Side-chain preferences of a minibinder against D,D-heptose 1,7-bisphosphate phosphatase

A loop lysine, accompanied by two arginines, marked the binding site on D,D-heptose 1,7-bisphosphate phosphatase from Eubacteriales, a surface that also carried acidic and hydrophobic residues. The starting design was a 64-residue minibinder that met this site with three helices and a loop. All structures and binding effects described here were inferred by computation, not observed.

Target sequence: MSKGKIAAFIDLQGTLGGTGIDDITDFEFYPFSIEAVKLLNENGILAIVITNQSNISRGIISQRDFDYKINMLSNQLADRGAYFDEVYCCSHTREDCCSCKKPLPGLIEDAVKKHDIDLKNSYVIGDMGMNDIVLARNAGTKGILVMTGVGKGSLSEYRHTWQEYDADYIAEDVLEAVKWILDIK

Starting binder sequence: SSKEGYQEIIDFMRSLIKKIADEFGVTTAAEMVEVFMAHPEYSPLVEDDDYELFFELADEYLNN

This is the structural model for those sequences.
Amino acid sequence: MSKGKIAAFIDLQGTLGGTGIDDITDFEFYPFSIEAVKLLNENGILAIVITNQSNISRGIISQRDFDYKINMLSNQLADRGAYFDEVYCCSHTREDCCSCKKPLPGLIEDAVKKHDIDLKNSYVIGDMGMNDIVLARNAGTKGILVMTGVGKGSLSEYRHTWQEYDADYIAEDVLEAVKWILDIK
Amino acid sequence: SSKEGYQEIIDFMRSLIKKIADEFGVTTAAEMVEVFMAHPEYSPLVEDDDYELFFELADEYLNN
């Protein structure tokens, strides 16, 4: 029986960057985010993006607009020697009743079909407890809550939205989350 | 345009926040989220991936 790979399943907006109000087409990395991804790359941990983008099926943005943005982000990563191993996107609305919109685990299950992933030793990293920590529980990974985006609210005014769950770690940001995964200071 | 469509979503959420605050006497972001999430007619009007934006707008409204 071979050991599976370790993955970090990482949210985009509020975790790797963004301003909280802007849509994905205006997304930019936080100053520390590329370093976080590079650390994952250098340590053999799959860096996998999991994102909900219902504005695609709503017609607010096109699939092409999203793909262009991901390509620009990938180029920025590459300029600093980093990369995403995969990017998974759920474009569905609530009305579509899909199985992939977070906190449902469908996108993580797709990653498992393509990669031999050891889920119990893998991580979900996100700023929204009701989506990202619940996703970790649904997929059987560890969950790391970051204090960027709405992370502080997830621990305080929004805590009741995921009250039966706990994060395995609370990080100030995605770089600190990755350092915790790697056991570095 | 995509920016006009997005702004319409934001404007709708701001109006919904004000409506909930007026109707239920909500004074905190925690109350707003609780009332909104439990409301059978209002909660379906916001997509799950807009909840982060909704929470930010609720905090903006109640703490201005």

Each mutant carried one swap in the binder and was compared with the current lead, initially the starting design.

1. F55->M, in helix 3, was predicted to be tolerated, and the current lead stood. Phenylalanine had rested against target M128 and Y158, whereas methionine lay against E157 and Y158. Nearby, binder D48 switched its salt bridge from target R94 to K101. A flexible hydrophobic side chain could apparently stand in for the ring.

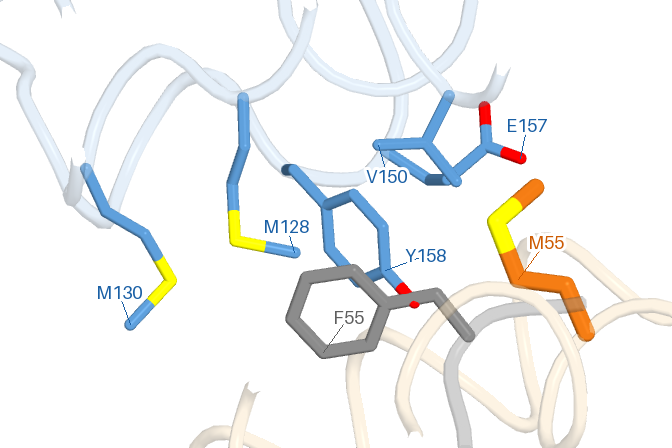
F55->M with the old side chain in gray, the new one in orange, and target M128, M130, V150, E157 and Y158 in blue. Throughout, dashed lines are the polar contacts of just the one model drawn; a bond that most other predictions lack is treated as absent in the text.

2. S2->Q, near the start of helix 1, left predicted binding about the same and was not kept. Serine had only grazed target I60 and I61. The longer glutamine also came within reach of target T25 and D65, but formed no firm contact with any of them.

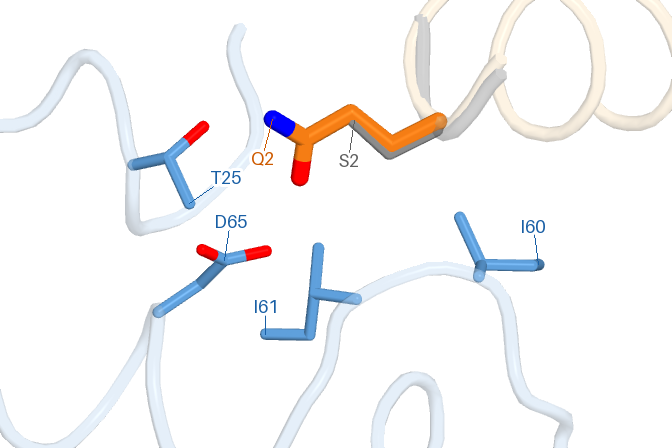
S2->Q beside target T25, I60, I61 and D65.

3. For V33->T, in helix 2, the predicted effect was neutral, and valine stayed. Threonine preserved the packing against target Y158, gave up that against H160 and hydrogen-bonded to the backbone of E157. The two side chains are similar in shape, and the new polar bond may have offset the lost packing.

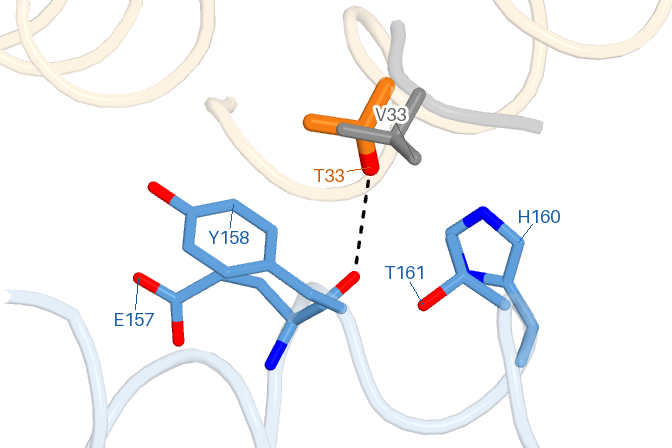
V33->T with target E157, Y158, H160 and T161.

4. A29->V, also in helix 2, was predicted to boost binding, and this mutant became the current lead. Alanine had made no lasting contact, while valine reached target E157 and Y158, probably filling unused space beside that loop. Elsewhere, the backbone of binder S43 gained a hydrogen bond to target R94, and binder Y51 lost its packing against target M128.

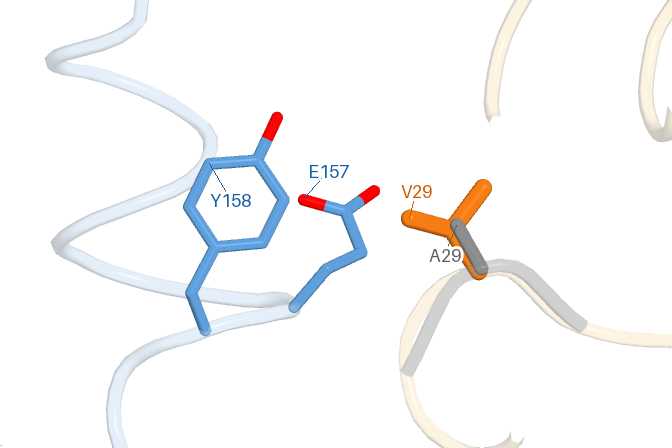
A29->V next to target E157 and Y158.

5. L57->M, in helix 3, made little difference to predicted binding and was set aside. Leucine had merely brushed target I21, and methionine found no stable partner, so little seemed to depend on this side chain. Packing also lapsed between binder Y6 and target I21, and between binder E34 and target H160, without evident cost.

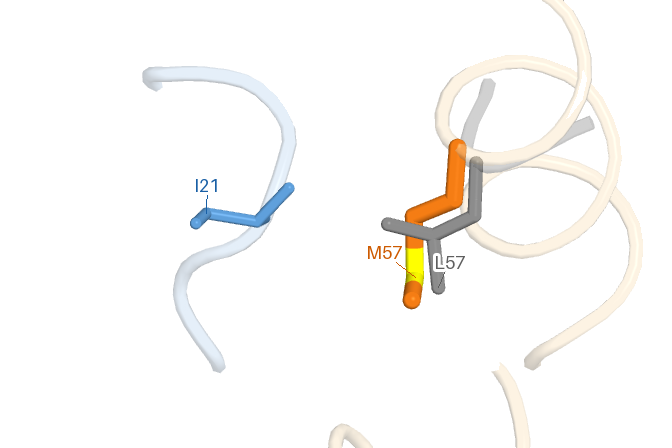
L57->M shown with target I21.

6. With K3->H, in helix 1, predicted binding was weaker, so lysine was retained. In the current lead it had touched target D26 only lightly, and histidine made no steady contact. That small difference hardly explained the result. However, lysine had formed salt bridges with target D23 and D26 in the starting design, suggesting that a mostly uncharged histidine forfeited attraction to this acidic patch.

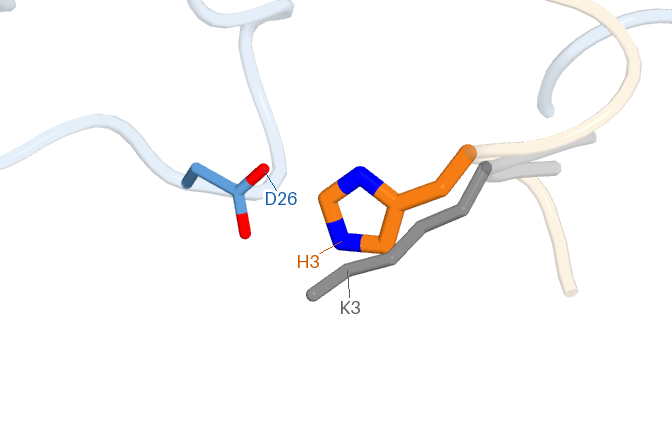
K3->H shown with target D26.

7. E56->L, in helix 3, was predicted to be advantageous and joined V29 in the current lead. Glutamate had lain against target V150, and leucine kept that contact while adding G20. A nonpolar side chain plausibly suited these uncharged neighbors better than a carboxylate. Binder D48 also gained packing against target R94 and a salt bridge with K101, which may have contributed.

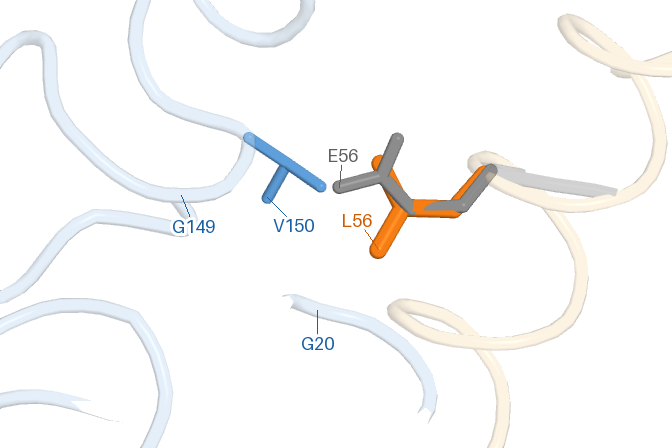
E56->L among target G20, G149 and V150.

8. V33->Y was predicted to be severely damaging and was discarded. Valine had nestled against target Y158 and H160, but tyrosine met H160 and T161 instead. Binder I9 lost its packing against target R58, and binder S43 and D48 lost contacts with target R94, although binder P44 gained one. Given the tolerance of threonine here, the ring was probably too bulky and shifted the binder on its site.

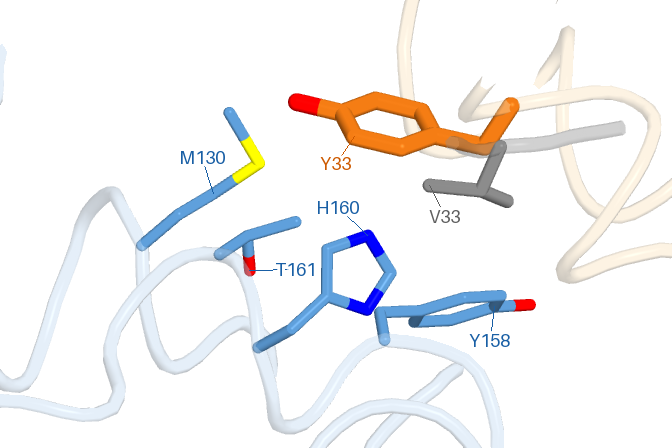
V33->Y with target M130, Y158, H160 and T161.

9. G5->N, in helix 1, was predicted to be tolerated but was not carried forward. Glycine had scarcely reached target I60, whereas asparagine settled against it, as did binder Y6. Binder I9 meanwhile lost its packing against target R58, so the gains and the loss may have cancelled.

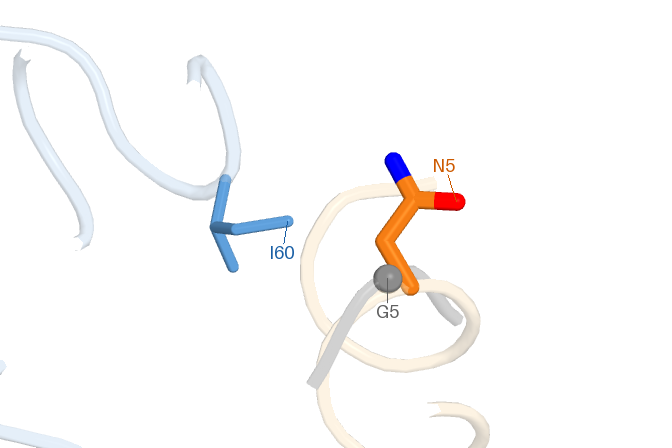
G5->N beside target I60.

10. For E47->W, in the loop before helix 3, the predicted effect was strongly negative, and glutamate stayed. It had lain against target R58 and T93, hydrogen-bonded to the backbone of R94 and formed a salt bridge with K101. Tryptophan offered only packing against R94, and its binder neighbors V46 and D48 lost contacts with that arginine. A large neutral ring seemed unable to replace this polar network.

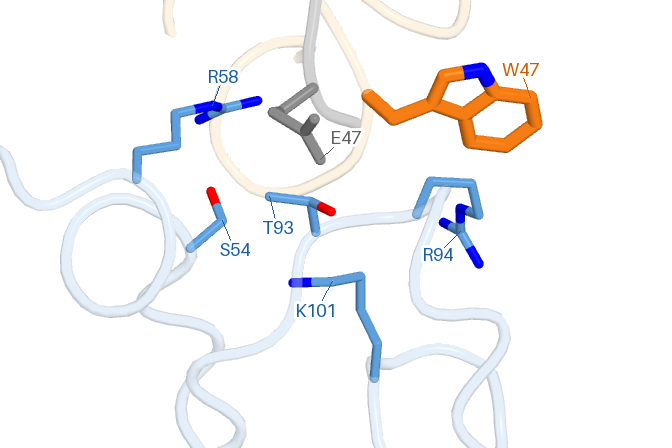
E47->W among target S54, R58, T93, R94 and K101.

11. E52->L, in helix 3, was predicted to diminish binding and was not adopted. Glutamate had sat close to the like charges of target D11 and D127 while touching M128 and V150. Leucine removed the repulsion and kept the packing, so its own contacts did not explain the outcome. A nonpolar group may have been poorly suited to the aspartates, and binder D48 also lost contacts with target R94 and K101.

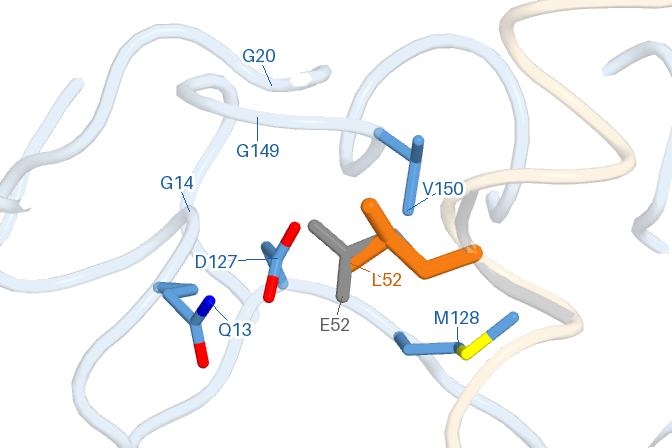
E52->L with target Q13, D127, M128 and V150.

12. After A30->Q, in helix 2, predicted binding was essentially unchanged, and the current lead remained. Both side chains leaned on target E157. The extra length and amide group of glutamine found no further partner.

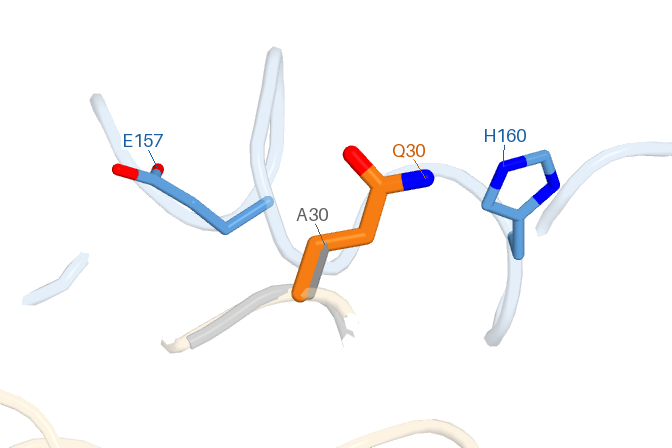
A30->Q next to target E157 and H160.

13. I10->Y, in helix 1, was predicted to be damaging and was dropped. Isoleucine had only skimmed target I21, while tyrosine pressed against it and hydrogen-bonded to its backbone. Yet binder V29 lost its packing against target Y158, and binder D48 lost contacts with target R94 and K101. Accommodating the ring may have cost more across the interface than it gained locally.

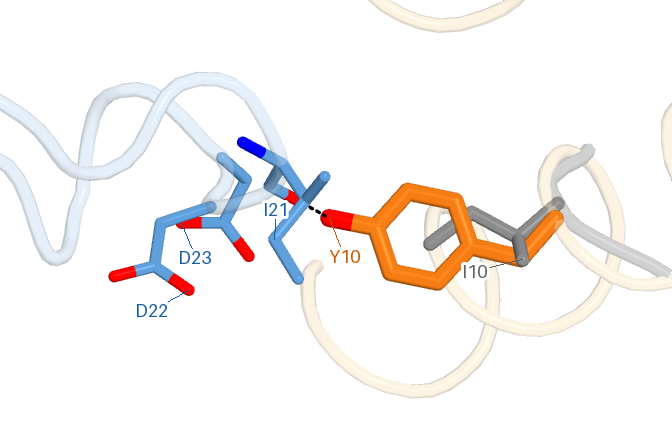
I10->Y beside target I21, D22 and D23.

14. E47->A made predicted binding much weaker, and glutamate was again retained. Alanine made only glancing contact with target S54, R58 and R94, with neither the salt bridge to K101 nor the hydrogen bond to the R94 backbone. Binder S43 and D48 lost contacts too. Since both a small and a large replacement fared badly, the likely common cause was loss of the glutamate's interactions.

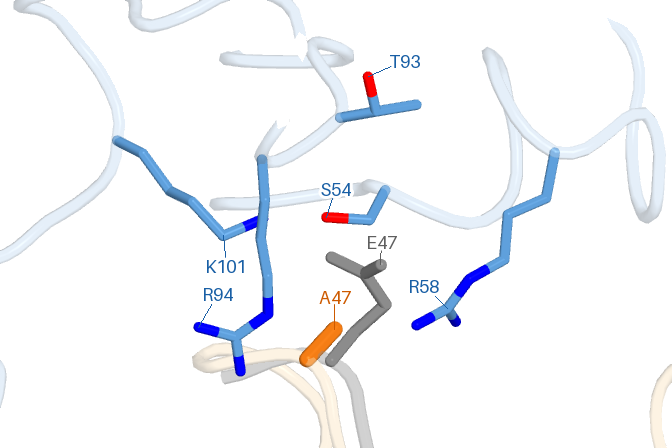
E47->A among target S54, R58, T93, R94 and K101.

15. D50->S, in helix 3, had a neutral predicted effect and was not kept. Aspartate had formed a salt bridge with target R58, which serine hardly reached, while binder D49 gained packing against target K101. This bridge seemed dispensable, perhaps because ion pairs can return little more than the cost of shedding water.

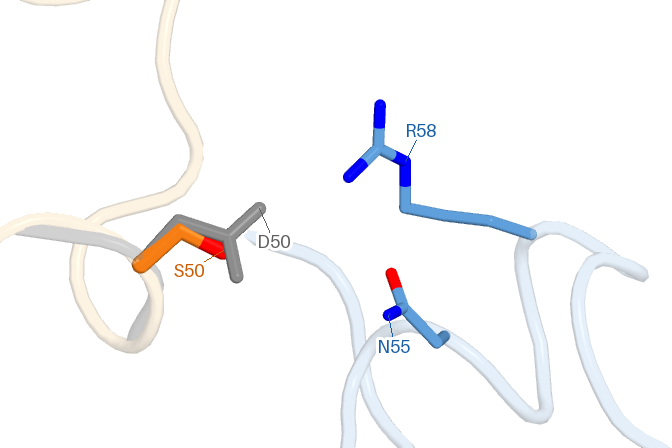
D50->S beside target N55 and R58.

16. With E52->K, predicted binding was stronger, and the mutant became the current lead. Lysine kept the packing against target M128 and V150, replaced the repulsion from D11 and D127 with salt bridges to both, and hydrogen-bonded to the backbone of Q13. Because leucine had also removed the negative charge yet fared worse than glutamate, the benefit probably came from supplying a complementary positive one.

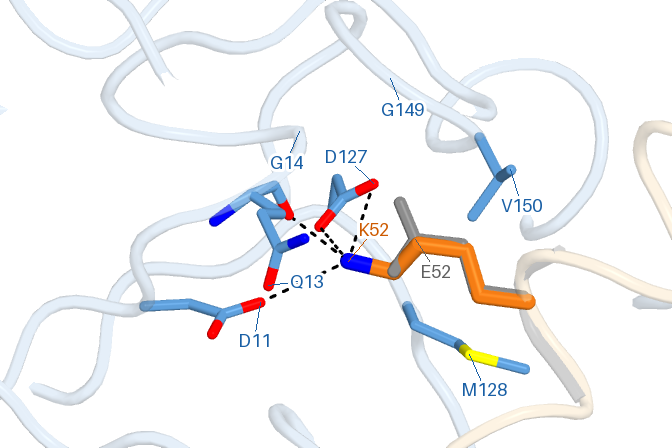
E52->K with target D11, Q13, D127, M128 and V150.

The best design combined A29->V, E56->L and E52->K. Its predicted binding was far stronger than that of the starting design, and its interface was modelled with confidence.

Final binder sequence: SSKEGYQEIIDFMRSLIKKIADEFGVTTVAEMVEVFMAHPEYSPLVEDDDYKLFFLLADEYLNN

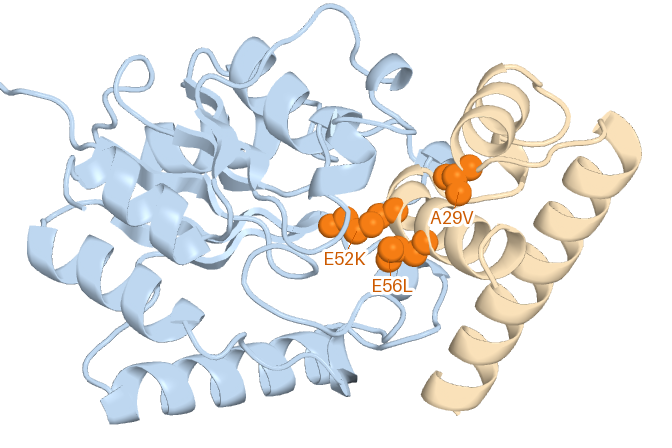
The whole final complex, with the target in pale blue, the binder in pale orange and the side chains that differ from the start as orange spheres.

Overall, the predictions favored matching charge at two places. Binder position 47 called for glutamate, reaching target K101 and the backbone of R94, and position 52 called for lysine, facing target D11 and D127. Lysine was also preferred to histidine at binder position 3, near target D23 and D26. Around these charges, aliphatic side chains were favored: valine at binder position 29 against target E157 and Y158, and leucine at position 56 against target G20 and V150. Binder position 33 suited a compact residue such as valine or threonine, and position 55 accepted phenylalanine or methionine. Binder Y6, D49 and Y51 also hydrogen-bonded to the target in the final model, but their importance was not tested.

The predictions disfavored tryptophan or alanine at binder position 47, leucine or an acid at 52, and bulky tyrosine at 10 or 33. The swaps tried at positions 2, 5, 30, 50 and 57 made little difference. An added local contact was not enough in itself, and had to be weighed against what the swap disturbed elsewhere in the modelled interface.